Q: The target is a lysozyme from an unclassified Studiervirinae phage, possibly just one domain of it.
Target sequence: MKVKFKKREQTTKVILVSAQDDKGSRQLNMEARSGGSLHHGYHYVIRSDGTVEEGRAHDEVSSFRDKTAIYVRENHMCPPPPPSLVFDEWAGLEFVKMKEEDIG
Starting binder, a 92-residue minibinder: QKLNFEYVDADDLEYIWAPVAQEAKMIVKANPKLTKDQVMKKMMKFIDKMLDKFKAKNPELDEEDVEEAKKVLIEGLKEFVEQLFEERKKRQ

Predicted complex (target, then binder):
């Protein structure tokens, strides 16, 4: 048996979470660990140069409230998410914008 | 649990992480002379204790499952201890 997060049973939306910094996946994990969580919980983290960093695996539930959502942490210097992040199965999904303070 | 039984839910490990992180913070702050390796050595006894509690709460887990959970916790702890040492240096 491996230690893995639960699989997401369905995907209904992509939540685009606005952020006012250029924190990467590593720094977000460091902050989460100091706050008592082992991982930050986002599926994808976008850097100021448009680089996409991975966090929670694509098919796993996030640590956040909506267990049917893919969570993407945006970067205020590089919105909207780059086309290379958009998967074919995302066609027709609802895209919802939220603030980081509201997702938890 | 709503989990596939082929995987241990990593969120169940998250509740163990908080006391592990707290203990590491206390050890590093109280013992400025200890090295990272010495801190890790002290923390291994604490992790074993926490894993005994985890195993007691999850009796269906075998030794292989517990060992995988331990590997995840140790990896996170190594990175966190490095972080704690780096943060302490910046305050000197």
Where do they meet?

A: The site spans the target's opening loop from Met1 to Lys7, a helix from Arg26 to Ser34, and the following loop through Leu38. The binder presents an early loop and its first and third helices. Every structure and outcome here is a computed estimate, not a measurement.

Q: Would L13V/K25F/E68D tighten or loosen the predicted grip?

A: Loosen it, and no reliable pose emerges. Binder Leu13 originally rests on target Val3, Lys25 hydrogen-bonds to target Ser34, and Glu68 only grazes the opening loop. No single swap can be blamed.

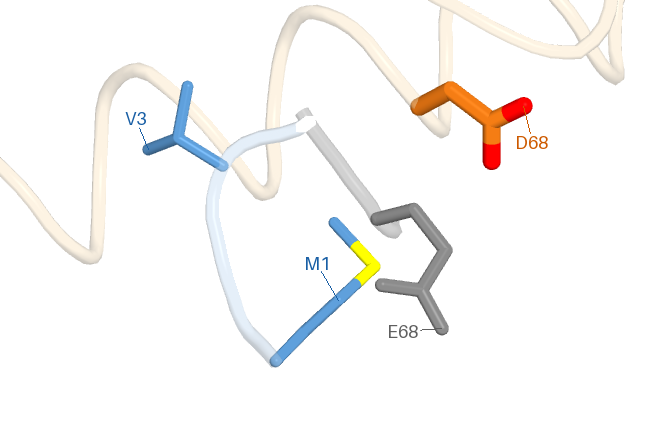
E68D near target Met1 and Val3, with the old side chain gray, the new one orange and target residues blue. Here and below, any dashes link polar atoms that lie close in one sampled model; only those that persist from model to model count as bonds in the text.

Q: True or false: D65F binds less tightly than the starting design.

A: False; predicted binding is roughly equal. This third-helix position trades contact with target Met1 for contact with Val3, apparently an even exchange.

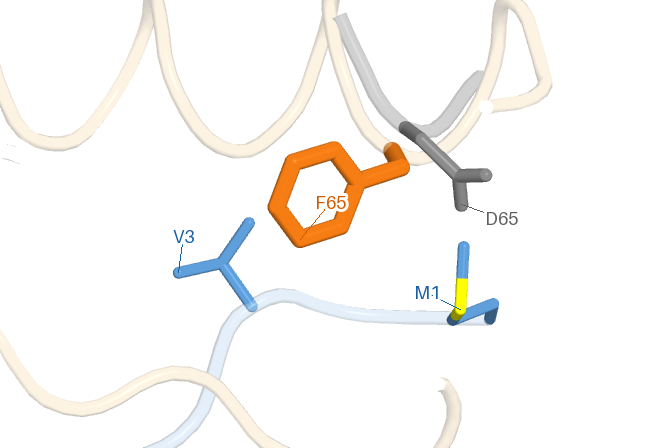
D65F with target Met1 and Val3, the old binder overlaid on the new pose.

Q: Should F5Y/A69M/Q83T count as a gain in binding?

A: No, it is predicted to be neutral. Binder positions 5 and 69 go from marginal contact to nothing steady. Thr83 still touches target Met30 but lacks glutamine's hydrogen bonds to Met30 and Ser34, suggesting those are dispensable.

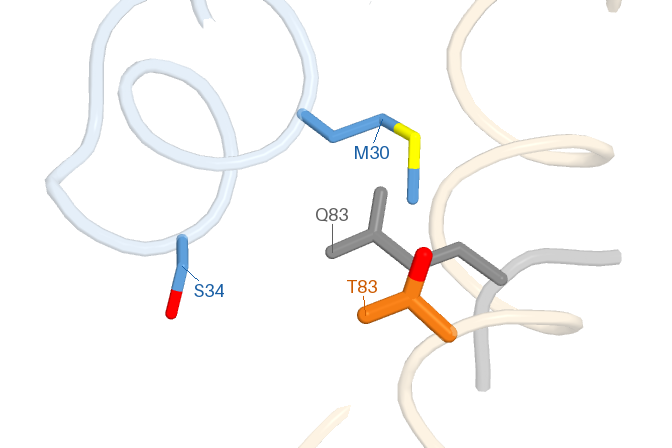
Q83T with target Met30 and Ser34.

Q: What would you expect from W17S?

A: Expect weaker binding, with no dependable pose. In the first helix, Trp17 lies across target Arg33, Gly36, Ser37 and Leu38 and hydrogen-bonds to the Arg33 backbone. Serine is presumably too small to replace that anchor.

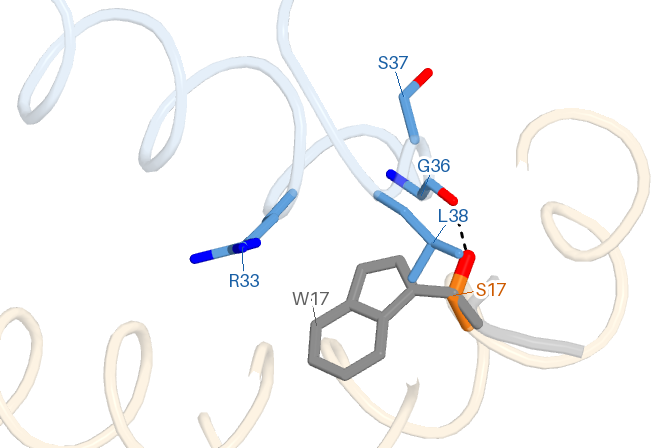
W17S with target Arg33, Gly36, Ser37 and Leu38.

Q: Up, down or flat after V8I?

A: Up, by prediction, making this mutant the current lead. The binder's loop keeps its backbone hydrogen bonds to target Lys2 and Lys4, while the longer side chain reaches Met1 as well as Val3. That extra greasy contact probably helps.

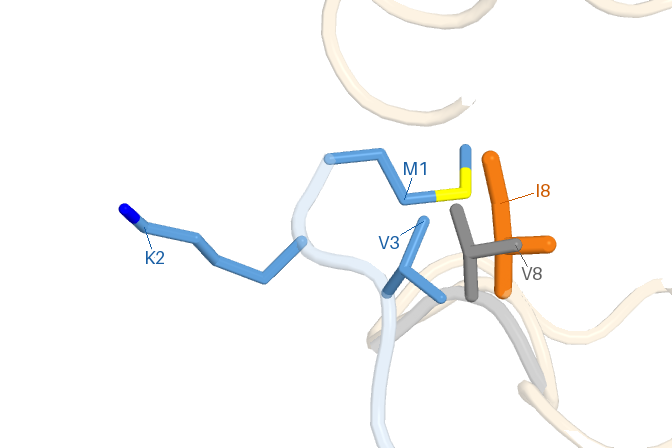
V8I with target Met1, Lys2 and Val3.

Q: Does K25S improve on the current lead?

A: No, it is a predicted regression. Binder Lys25 hydrogen-bonds to both backbone and side chain of target Ser34. Serine makes no steady contact, likely because it cannot reach.

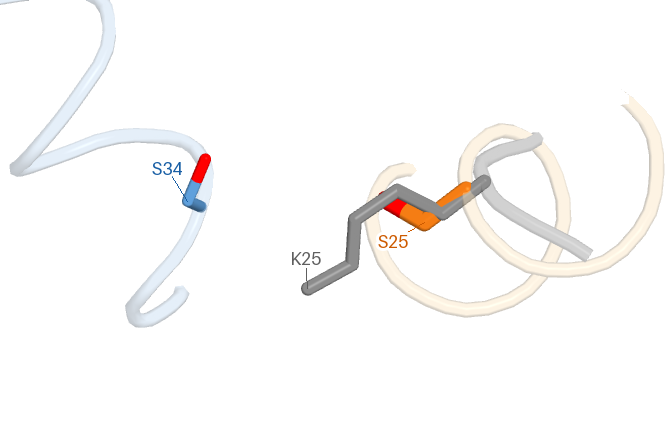
K25S with target Ser34.

Q: Would Q83M tighten or loosen the grip?

A: Loosen it, in the model. Both side chains lie against target Met30, so local contacts don't explain this. Farther away, binder Ile8 loses target Met1 and Asp11 loses target Phe5.

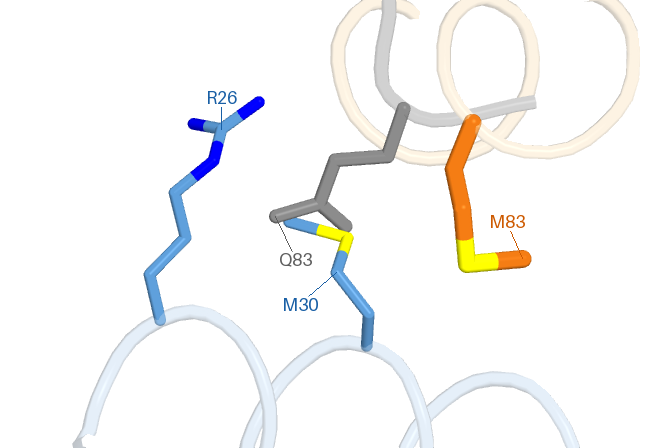
Q83M with target Arg26 and Met30.

Q: True or false: G76A/Q83W binds less tightly than the current lead.

A: False; it is predicted to bind far more tightly and takes over as lead. Where glycine hardly met target Arg33, Ala76 packs against it and hydrogen-bonds through its own backbone. Trp83 keeps target Met30 and adds packing and a hydrogen bond with Gln27. Both plausibly fit the two helices together more closely, but their shares can't be separated.

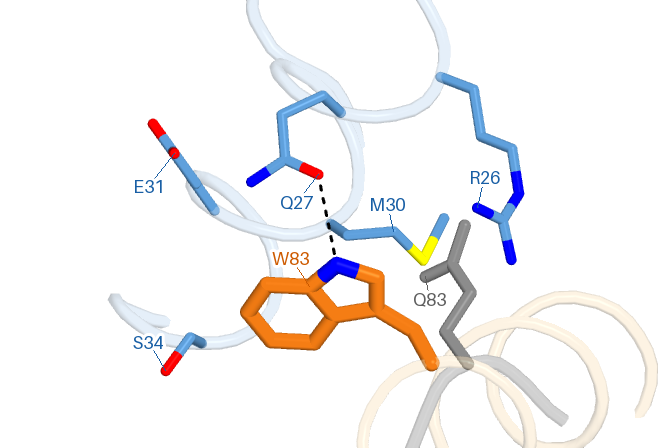
Q83W with target Arg26, Gln27, Met30, Glu31 and Ser34.

Q: Is F5Y/E86G a gain-of-binding mutant?

A: No, computed binding is neutral. Binder Tyr5 settles onto target Met1, which phenylalanine only brushed, while Gly86 gives up a salt bridge to target Arg26. The effects may be small or may cancel.

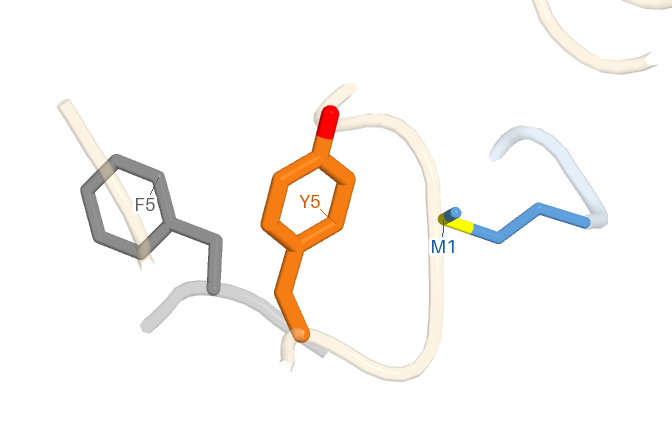
F5Y with target Met1.

Q: What should happen with A21Q/W83L?

A: Expect much weaker binding, without a trustworthy pose. Leucine lacks the broad ring and hydrogen-bond donor that Trp83 offers target Gln27 and Met30. Glutamine might also crowd target Arg33, which binder Ala21 just skims.

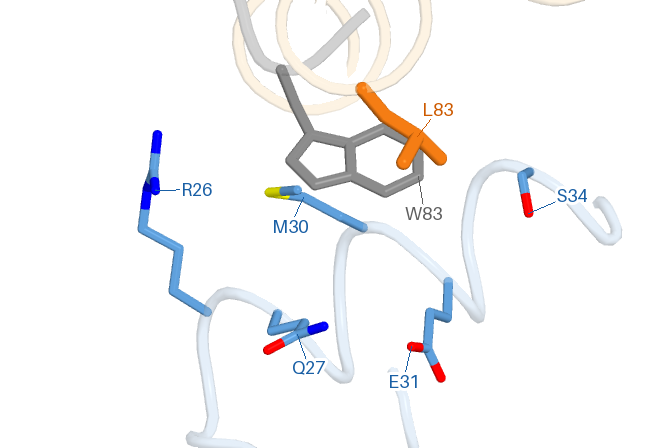
W83L with target Arg26, Gln27, Met30, Glu31 and Ser34.

Q: Binding after I8W/K25S/W83D: up, down or flat?

A: Sharply down, the model says. Binder Trp8 loses target Met1 and the backbone bond to Lys2. Asp83 forms a salt bridge with target Arg26 but abandons Gln27. Ser25 again leaves target Ser34, a swap already unfavorable alone.

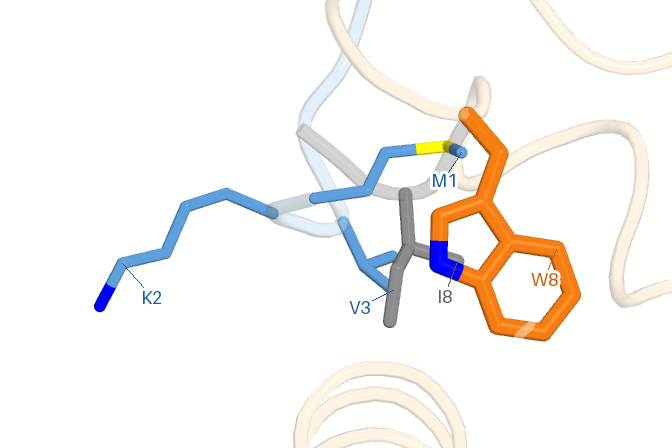
I8W with target Met1, Lys2 and Val3.

Q: Does L3I/E14N/A69V represent an improvement?

A: Yes, a predicted improvement, and it becomes the current lead. Binder Asn14 keeps glutamate's contact with target Ser37 and its bond to the Leu38 backbone, though not its packing on Leu38. Position 3 stays clear of the target, and 69 still only grazes target Val3. New links from binder Asp11 to target Arg56 and binder Gln22 to target Ser34 may contribute, but no one swap earns the credit.

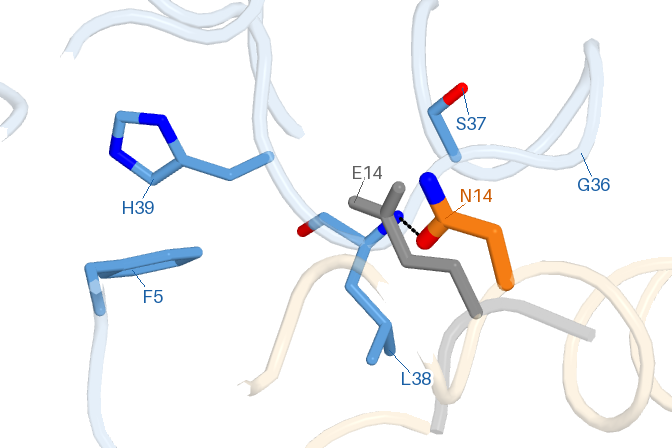
E14N with target Phe5, Gly36, Ser37, Leu38 and His39.

Q: Would L61V/E68D/F80V tighten the grip or loosen it?

A: Loosen it, according to the prediction. Binder position 61 loses a faint touch on target Met1, and Asp68 pulls back from Lys2. Val80 still meets target Arg33 and Ser34, though it presumably covers them less well than an aromatic ring.

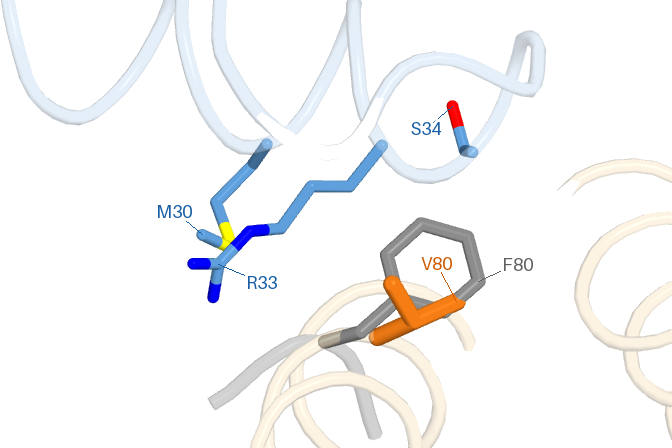
F80V with target Met30, Arg33 and Ser34.

Q: True or false: F5G/E6G/A10I binds less tightly than the current lead.

A: False; modelled binding is about equal. The glycines replace marginal contacts with target Met1. Binder Ile10 retains the backbone bond to target Lys4 and extends its packing from Phe5 to Val3, Lys4 and Leu38. Binder Leu13 loses Val3, perhaps offsetting this.

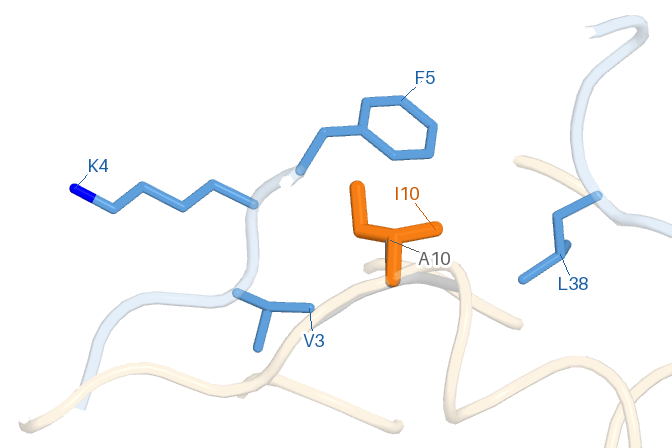
A10I with target Val3, Lys4, Phe5 and Leu38.

Q: Should A76L/E79Q/F80V be considered a gain?

A: No, it is predicted to lose a great deal of binding. All three face target Arg33. Leu76 packs against it but loses the backbone bond, Gln79 turns a salt bridge into a neutral hydrogen bond, and Val80 keeps its contacts with a smaller side chain. Together they probably hold the arginine less well.

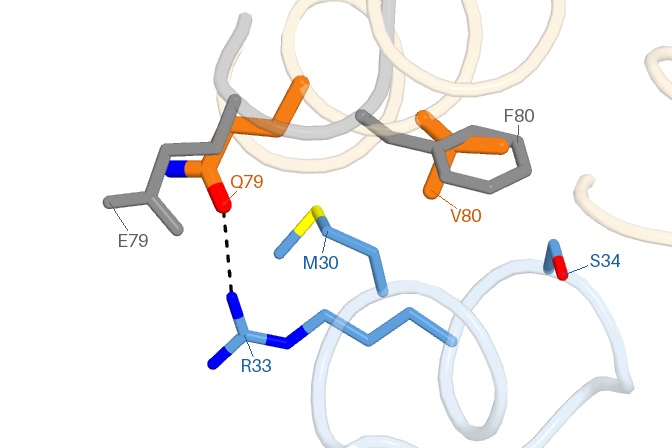
F80V and E79Q with target Met30, Arg33 and Ser34.

Q: What would you expect of F5V/A18N/D65M?

A: Expect roughly unchanged binding. Binder Asn18 sits on target Gly36 as alanine does. Val5 and Met65 both lose touch with target Met1, including aspartate's backbone hydrogen bond, so that edge seems forgiving.

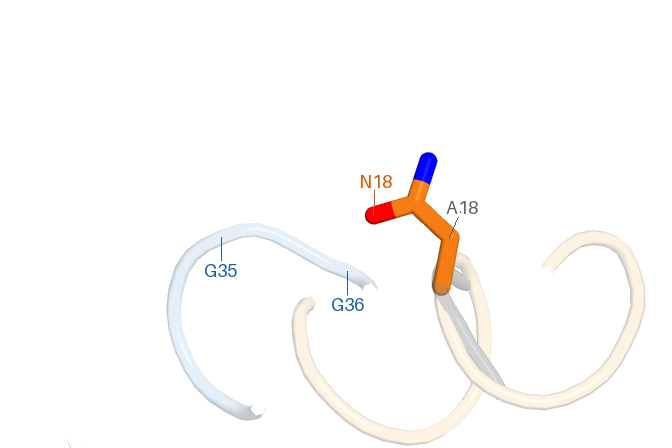
A18N with target Gly35 and Gly36.

Q: Up, down or flat with N14D/E68R/E86A?

A: Far down, as computed. Binder Asp14 keeps its contacts and adds a hydrogen bond to target Ser37. Arg68 shifts from target Lys2 to Met1, and Ala86 drops the Arg26 salt bridge. Since an earlier mutant tolerates losing that bridge, a positive charge beside the lysine-rich target loop is one suspect. Binder Ile8 also loses its backbone bond to Lys2.

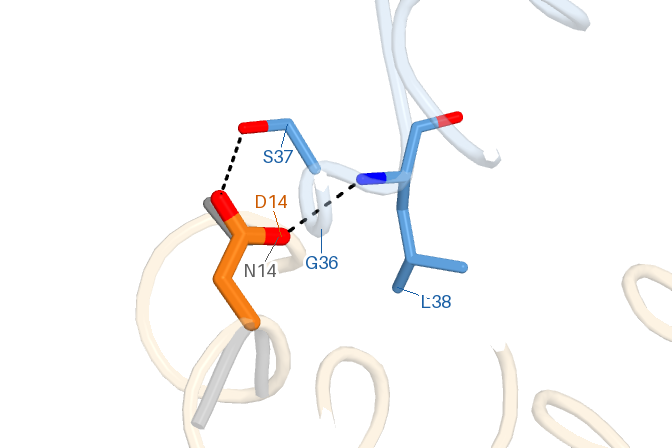
N14D with target Gly36, Ser37 and Leu38.

Q: Is F5Y/E68D/E82R an improvement?

A: No; predicted binding is neither better nor worse. Binder Asp68 exchanges packing on target Lys2 for a bond to the Met1 backbone. Tyr5 stays peripheral, and Arg82, replacing a glutamate with no steady contact, merely brushes target Arg26. This suggests E68D is not the main problem in the weaker mutants carrying it.

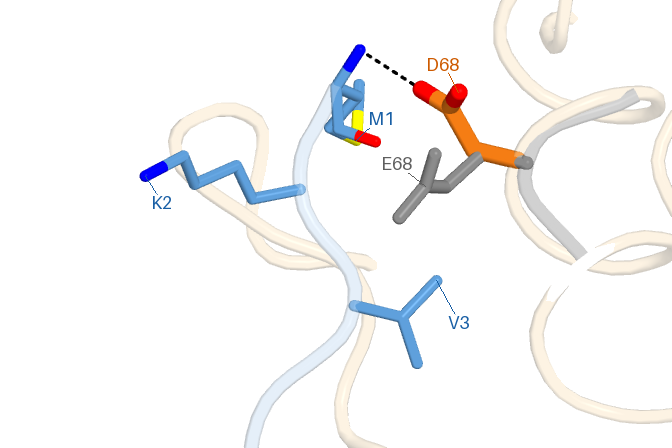
E68D with target Met1, Lys2 and Val3.

Q: Would Y7F/I8V/E68L tighten or loosen the hold?

A: Loosen it, in the model, and the pose shifts. Binder Phe7 largely lets go of target Lys4 and Lys6, while Leu68 moves from Lys2 to Val3. The backbone bonds from binder positions 8 and 10 disappear. The starting design makes them with Val8, so valine alone is an unlikely cause.

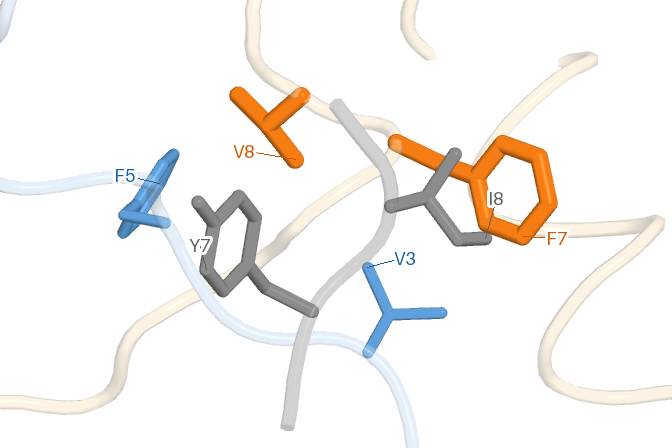
I8V and Y7F with target Val3 and Phe5, the old binder overlaid on the new pose.

Q: Which design comes out best?

A: The one carrying L3I/V8I/E14N/A69V/G76A/Q83W. It has a confidently modelled interface and far better predicted binding than the start.
Final binder: QKINFEYIDADDLNYIWAPVAQEAKMIVKANPKLTKDQVMKKMMKFIDKMLDKFKAKNPELDEEDVEEVKKVLIEALKEFVEWLFEERKKRQ

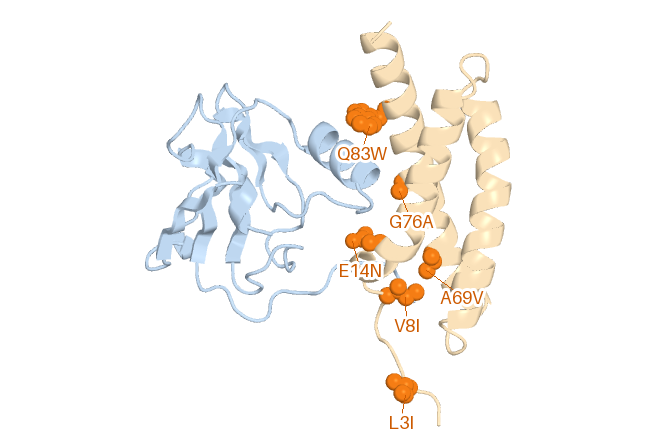
The whole final complex, with the target pale blue, the binder pale orange and side chains that differ from the start as orange spheres.

Q: What does this target want from a binder?

A: Along the target's opening loop, the predictions favor backbone pairing through binder positions 8 and 10, with isoleucine at 8 covering Met1 and Val3 and tyrosine at 7 against the lysines. In the binder's first helix, they favor a broad tryptophan at 17 over target Arg33 to Leu38, and a long hydrogen-bond donor at 25 for Ser34. Single swaps support the choices at 8, 17 and 25.

On the weaker evidence of combined swaps, they favor asparagine at 14, small Ala76, acidic Glu79 and aromatic Phe80 around target Arg33, and Trp83 over target Gln27 and Met30. Binder positions 5 and 65 look tolerant. The predictions argue against shrinking Trp17, Lys25, Phe80 or Trp83, disturbing the backbone pairing and, tentatively, placing positive charge near target Lys2.